# A nanobody against a thioredoxin family protein from Bacillaceae

A phenylalanine on one of the target's helices is the landmark of this site, an aromatic ring among glutamines, isoleucines and basic residues. The target is a thioredoxin family protein from Bacillaceae, possibly a single domain of it, and the binder is a nanobody (VHH). None of these binders has been made or assayed, so every structure and every effect on binding is a prediction.

Target sequence: MIQEVNQQQLIQRIFKREQAVIFFHTPLCGTCKLANQMLEIALAVFSDQEKPMVLSGNINQMPTTAKQWKVKSVPCLAFLEDGKLVKMLYSFRTVDHIYGEIKKFYK

Starting nanobody: QVQLQESGGGLVQAGGSLRLSCAASGRTSSIDNMGWFRQAPGTEREFVAAIAWIDGGTYYADSVKGRFTISIDKAKNTVYLQMNSLKPEDTAVYYCAAGSVSISRDGGTYWGQGTQVTVSS

Backbone model:
Amino acid sequence: MIQEVNQQQLIQRIFKREQAVIFFHTPLCGTCKLANQMLEIALAVFSDQEKPMVLSGNINQMPTTAKQWKVKSVPCLAFLEDGKLVKMLYSFRTVDHIYGEIKKFYK
Amino acid sequence: QVQLQESGGGLVQAGGSLRLSCAASGRTSSIDNMGWFRQAPGTEREFVAAIAWIDGGTYYADSVKGRFTISIDKAKNTVYLQMNSLKPEDTAVYYCAAGSVSISRDGGTYWGQGTQVTVSS
């Protein structure tokens, strides 16, 4: 359900004006682990026909994106529309909140 | 609006070199990335190379890595593609692309008109 991307793959998706939600993380990040678990639970609510495009990226391997999007910290969710960053979410709060944000974005 | 003007295409023999240029004009302060795509007849437009304004990071398709070099002159808002060791399969229309990654009124990806590169054997 979540596809890993690297820096080159993300730049290509930006040029192609794609829509996506991107989960940024780093290795050995306990809060990222919890956030990933919450995200996976939220995504399990969607049917296969509703399946949103959700990507995952190790921000340490994506320095260009970190600078361009001014990523302050991980974990975070980035919302990409027409190849542009439209929202950055640093507070995951609850599974219901994450689900609602993703559902609203893909409607 | 951003306008892109490509130049440097042409006919070259295999093993030869060409240098493409792409000058950006208009509202260029919103450009975050520039790059090159190419399209041969009957195929999808394929990624060739990209460069990011903020850090000069460069990215290449596997098929051109080691042969092509993308570079930038920020003062002129111009990107270059140096193409060495050209092969017949490099024959395509080459398109310059410029994109913004931030929210703007008219953001997105801008494309040039394309310049033909033909590599003969």

Residues are numbered sequentially along each chain, without an antibody numbering scheme. In the starting model, the landmark ring, target Phe15, is surrounded by binder Asn33 of CDR1, Phe37 of the framework, and Ala97 and Thr109 of CDR3. CDR2 meets the target's helices around Gln7, Gln8, Ile11, Thr64, Lys67 and Gln68, while CDR3 also reaches Trp69, the loop residue Arg17 and the strand residue Leu85. Each variant is built on the running best and compared with it, and all changes are in the binder.

1. N33E with I103F ranks far worse than the starting design. Asn33 in CDR1 lies against target Phe15 and hydrogen-bonds to Gln68, and Ile103 in CDR3 rests on target Leu85. The variant has no reliable pose, so its contacts are unknown. A charge beside an aromatic face could be costly, as could extra bulk at the strand, but the two cannot be separated.

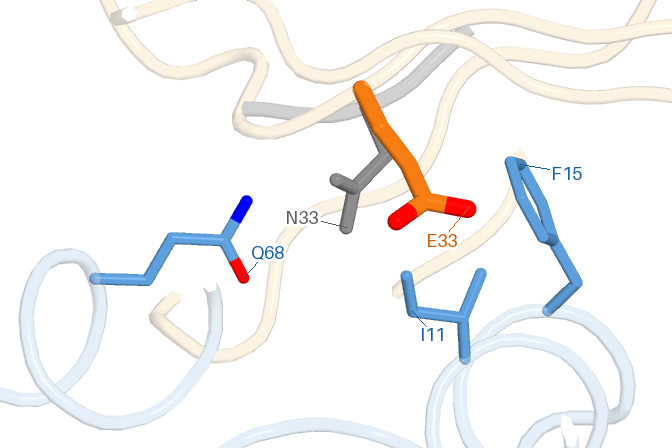
N33E near target Ile11, Phe15 and Gln68, with the variant laid onto the earlier pose and the old side chain gray, the new one orange and target residues blue. Here and below, any dashes link polar atoms that lie close in one sampled model; only those that persist from model to model count as bonds in the text.

2. W53R with I103P ranks better and becomes the running best. Neither tryptophan nor arginine at CDR2 position 53 keeps a steady contact with the target. Pro103 gives up the isoleucine's packing on target Leu85 and only grazes Lys84, Leu85 and Val86. These contacts do not explain the gain. Proline restricts the backbone and may help shape CDR3, though the arginine could also contribute.

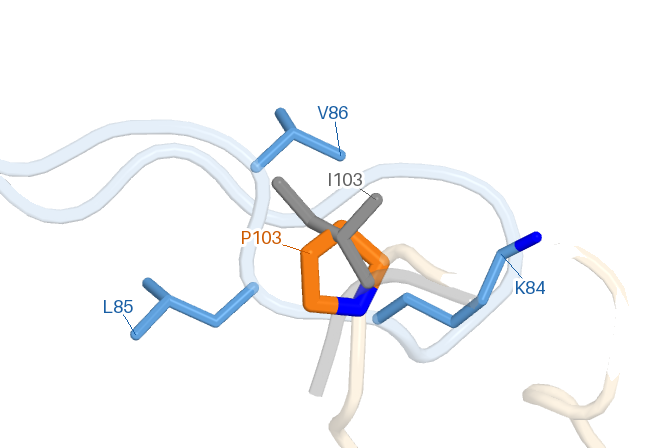
I103P beside target Lys84, Leu85 and Val86.

3. T109D is disfavored by the calculation. Thr109 in CDR3 packs against target Phe15 and Arg17 and hydrogen-bonds to the backbone of Ile14 and Phe15. Aspartate trades all this for salt bridges with target Arg17 and Lys84, and binder Ser100 and Pro103 also gain contacts with Lys84. Charge pairs near a protein surface compete with water, and here they apparently fail to repay the lost fit against Phe15.

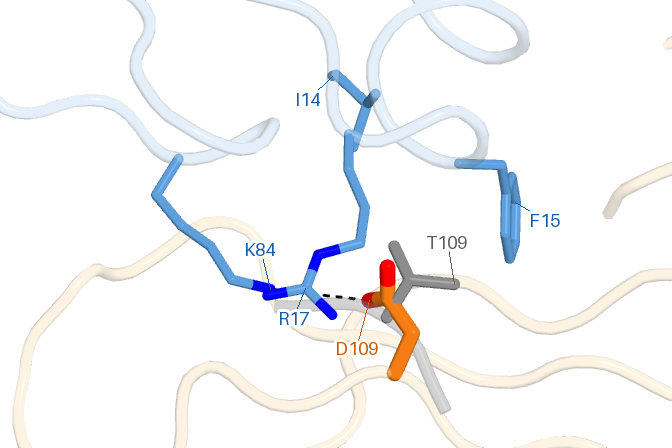
T109D among target Ile14, Phe15, Arg17 and Lys84.

4. G35F with G99F is predicted to be very harmful. Gly35 in CDR1 and Gly99 in CDR3 each brush target Phe15, which might suggest room for aromatic partners. With both rings added, however, the model finds no convincing pose. One or both probably occupy space that Phe15 itself needs.

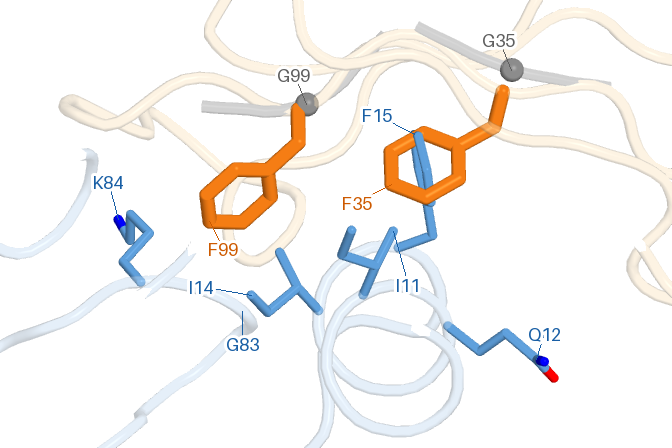
G35F and G99F, laid onto the earlier pose, around target Ile11, Gln12, Ile14, Phe15, Gly83 and Lys84.

5. Y59L, a single change, ranks far worse. Tyr59 in CDR2 spreads across target Gln7, Gln8 and Ile11 and makes a hydrogen bond to Thr64, linking two helical stretches. With leucine, the placement of the binder becomes uncertain. Leucine has neither a flat ring nor a hydroxyl, so hydrophobicity alone seems insufficient at this partly polar patch.

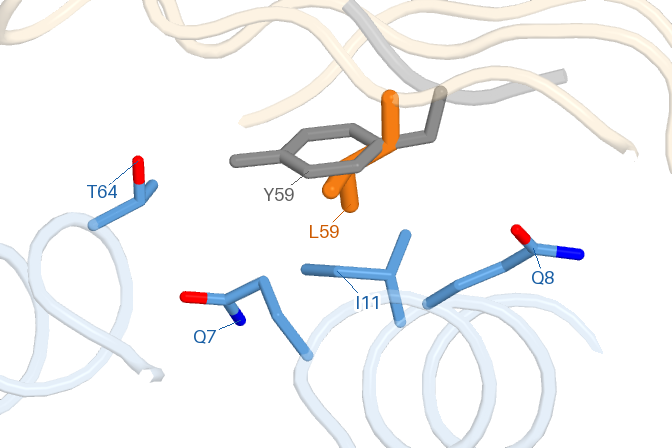
Y59L with target Gln7, Gln8, Ile11 and Thr64.

6. The calculation disfavors V101F with G107E, both in CDR3. Val101 packs on target Ile14 and Trp69 and shares a backbone-to-backbone hydrogen bond with Leu85. Phenylalanine keeps Ile14 and reaches Gln68, but loses Trp69 and the bond to Leu85. Glu107 bonds through its backbone to target Lys84, which the glycine only skims. The larger ring may push the loop off the strand, although the glutamate could share the cost.

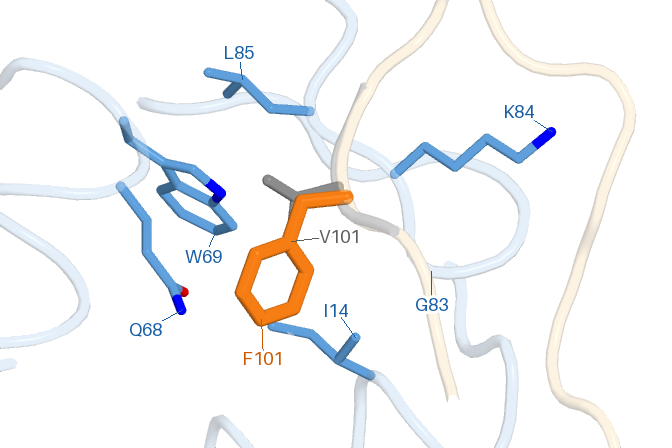
V101F near target Ile14, Gln68, Trp69, Lys84 and Leu85.

7. D55S with S102A ranks much worse. Asp55 in CDR2 packs against and hydrogen-bonds to target Thr64 and forms a salt bridge with Lys67. The shorter, neutral serine hardly reaches either, and binder Ile54 also loses its packing on target Gln68. CDR3 position 102 is in marginal contact with target Lys84 before and after. The visible losses point to position 55, though that change is not tested alone.

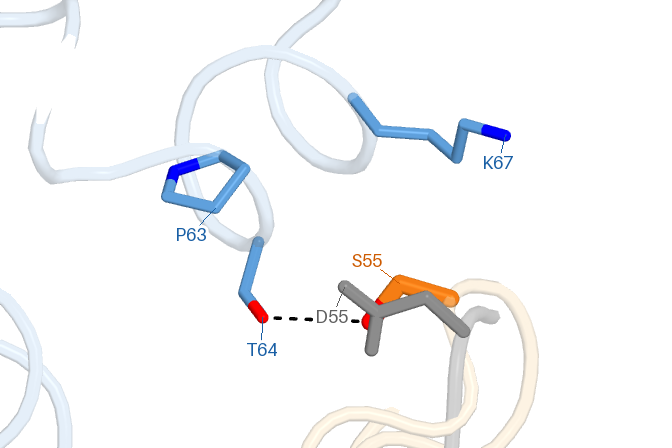
D55S beside target Pro63, Thr64 and Lys67.

8. Y59I with T109R is strongly disfavored. No dependable pose emerges to replace the contacts of Tyr59 with the target's helices or those of Thr109 with Phe15 and Arg17. Isoleucine lacks the ring and hydroxyl, as leucine does, and that might be enough. Arginine at 109 would also bring a positive charge toward target Arg17, but its own effect is unknown.

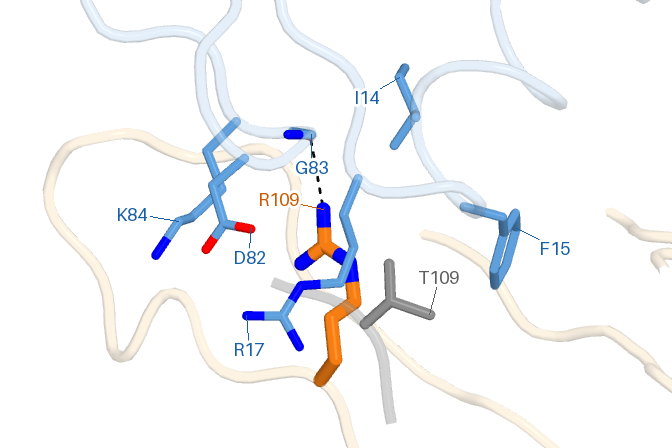
T109R near target Ile14, Phe15, Arg17, Asp82 and Lys84.

9. Y59H with A98L is predicted to be harmful. Histidine still packs on target Gln7 and Ile11, but loses Gln8 and the hydrogen bond to Thr64, and binder Asp55 no longer packs on Thr64 either. Leu98 in CDR3 touches target Phe15 as faintly as the alanine does. The smaller ring seems to cover only part of the tyrosine's span, while the added leucine makes no evident new contact.

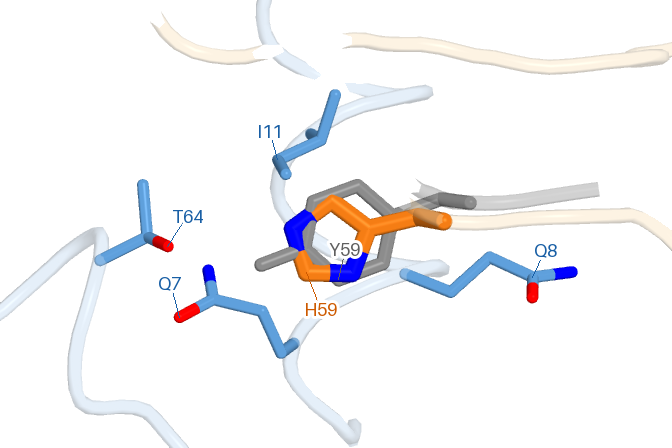
Y59H with target Gln7, Gln8, Ile11 and Thr64.

10. Combining N33S and G107Y gives a variant that ranks far worse. Serine shortens the CDR1 side chain that touches both target Phe15 and Gln68, and tyrosine replaces a flexible glycine near target Lys84. The pose is too uncertain to interpret. Asparagine may have the length and polarity to serve both its partners, but each of its replacements comes with a second change.

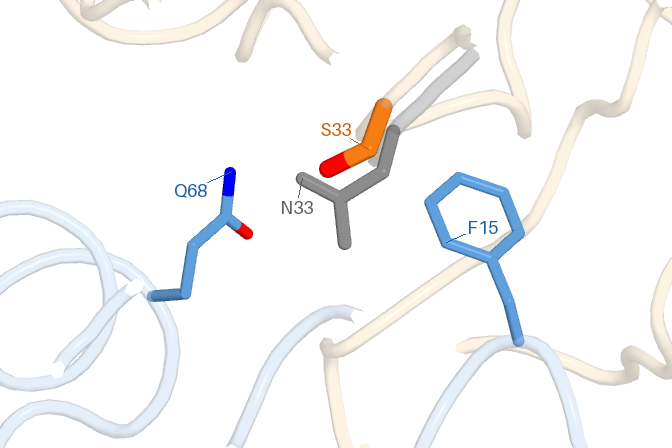
N33S beside target Phe15 and Gln68.

11. V101E with G107K ranks worse. Glu101 packs on target Trp69 and hydrogen-bonds to it, but loses the valine's contact with Ile14 and backbone bond to Leu85. Lys107 brings its positive charge close to target Arg17, while binder Asp106 gains a backbone hydrogen bond to target Lys84. Repulsion and the lost hold on the strand are both plausible causes.

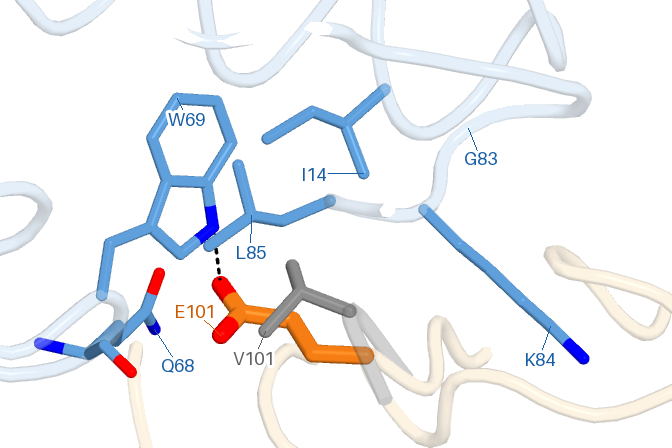
V101E near target Ile14, Gln68, Trp69, Lys84 and Leu85.

12. The calculation strongly disfavors A52S with T109E. Ala52 in CDR2 sits just within reach of target Thr64 and Gln68, and Thr109 lies against Phe15 and Arg17. The variant yields no trustworthy pose. Glutamate may share the drawback of aspartate, placing a charge where packing is useful, although the added hydroxyl at 52 cannot be excluded as a cause.

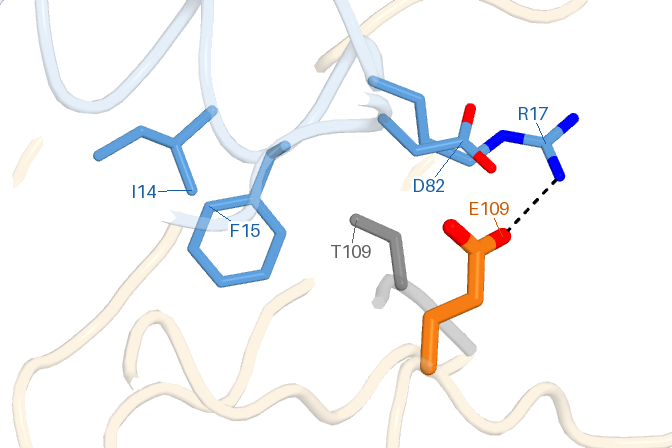
T109E among target Ile14, Phe15, Arg17 and Asp82.

13. T109V is predicted to be helpful and becomes the running best. Valine has nearly the shape of threonine, with a methyl in place of the hydroxyl. It keeps the packing on target Phe15 and Arg17, and its backbone now hydrogen-bonds to Arg17. The bonds to the backbone of target Ile14 and Phe15 disappear, as does the packing of binder Val101 on Ile14. A compact, uncharged side chain appears to matter more here than the hydroxyl, consistent with every charged replacement tried.

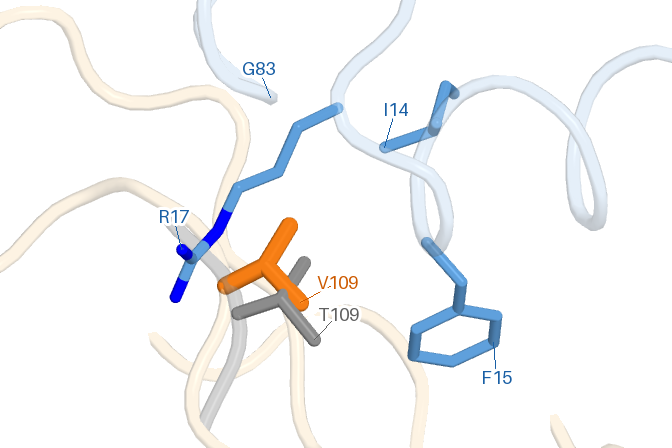
T109V among target Ile14, Phe15, Arg17 and Gly83.

14. D55E with G99A is favored by the calculation, and both changes are carried forward. The longer Glu55 gives up the aspartate's contacts with target Thr64 and its salt bridge with Lys67. It instead packs on Lys67 and Gln68 and hydrogen-bonds to Gln68, while binder Ile54 loses its packing on both. The methyl of Ala99 turns a glancing contact with target Phe15 into true packing. Either change could account for the gain, and the salt bridge is evidently dispensable in this combination.

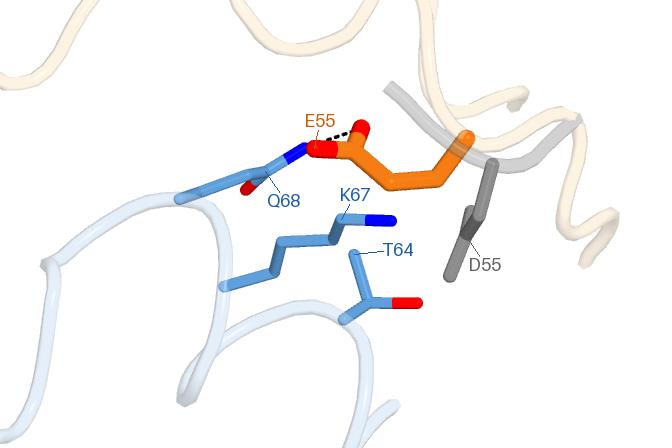
D55E beside target Thr64, Lys67 and Gln68.

15. Y59W with A99L ranks far worse. Tryptophan covers target Gln7, Gln8, Ile11 and Thr64 but lacks the tyrosine's hydrogen bond to Thr64. Leu99 reaches beyond target Phe15 to Ile14 and Gly83. Wider contact therefore does not guarantee a better design. The missing bond may matter, as with the other replacements of Tyr59, or leucine may crowd a space that suits alanine.

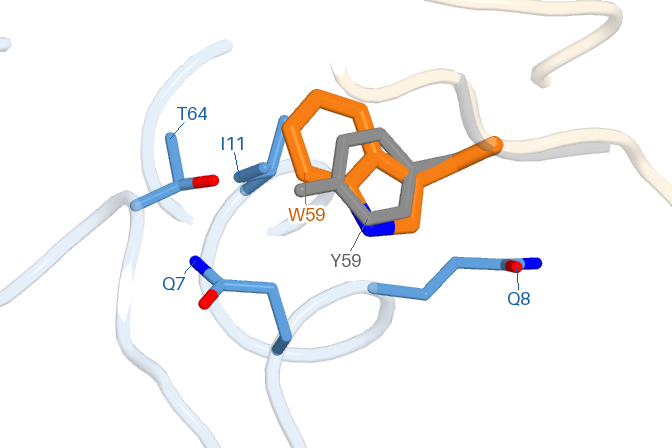
Y59W with target Gln7, Gln8, Ile11 and Thr64.

16. G107R is predicted to be harmful. The glycine skims target Lys84, and arginine makes only faint contact with Asp82 and Lys84. The bonding around it shifts: binder Arg105 and Gly108 gain backbone hydrogen bonds to target Lys84 and Asp82, respectively, while Ser104 and Val109 lose theirs to Lys84 and Arg17. Since acidic, basic and aromatic replacements all appear in lower-ranked variants, glycine may permit a loop shape that larger residues disturb.

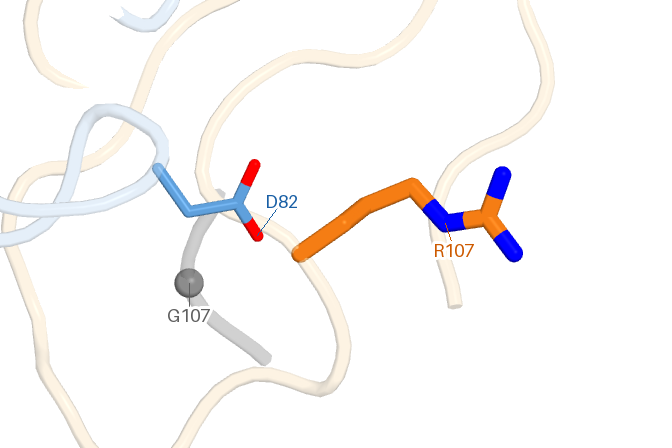
G107R near target Asp82, with the old binder laid onto the new pose.

The best design overall is variant 14, which carries W53R, D55E, G99A, I103P and T109V. It ranks far better than the start, and its interface is predicted with confidence.

Final nanobody: QVQLQESGGGLVQAGGSLRLSCAASGRTSSIDNMGWFRQAPGTEREFVAAIARIEGGTYYADSVKGRFTISIDKAKNTVYLQMNSLKPEDTAVYYCAAASVSPSRDGGVYWGQGTQVTVSS

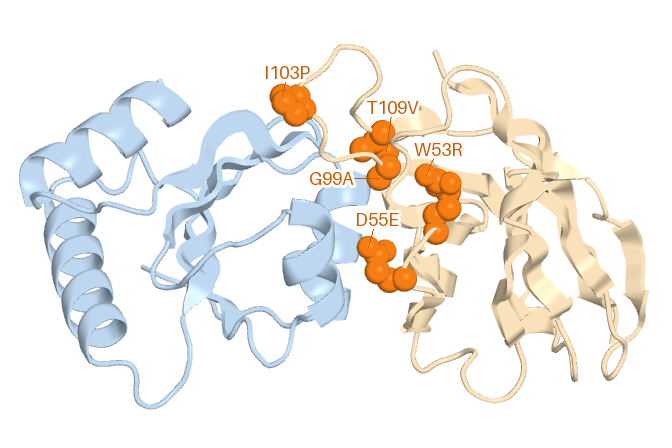
The final complex, with the target pale blue, the binder pale orange and the side chains that differ from the start shown as orange spheres.

The predictions favor a binder that encloses target Phe15 without crowding it. Binder Asn33, Phe37, Ala97, Ala99 and Val109 form that enclosure, with a small residue at 99, a compact nonpolar one at 109 and glycine retained at 35. Along the helices, the calculation prefers tyrosine at 59, packing on target Gln7, Gln8 and Ile11 and bonding to Thr64, with framework Phe47 and Tyr60 also engaging Gln8. Target Gln68 takes hydrogen bonds from binder Asn33, the backbone of Asp32 and a long polar side chain, glutamate, at 55. In CDR3, the favored arrangement has valine at 101 against target Trp69 and Leu85, proline at 103, glycine at 107, and backbone hydrogen bonds to target Leu85, Lys84 and Arg17.

The predictions argue against replacing Tyr59, putting a charge at 109 even when it forms salt bridges, and adding a large side chain at 107. More tentatively, because these changes come in pairs, they also disfavor bulk at 35 or 99, serine at 55, and replacing Asn33 or Val101.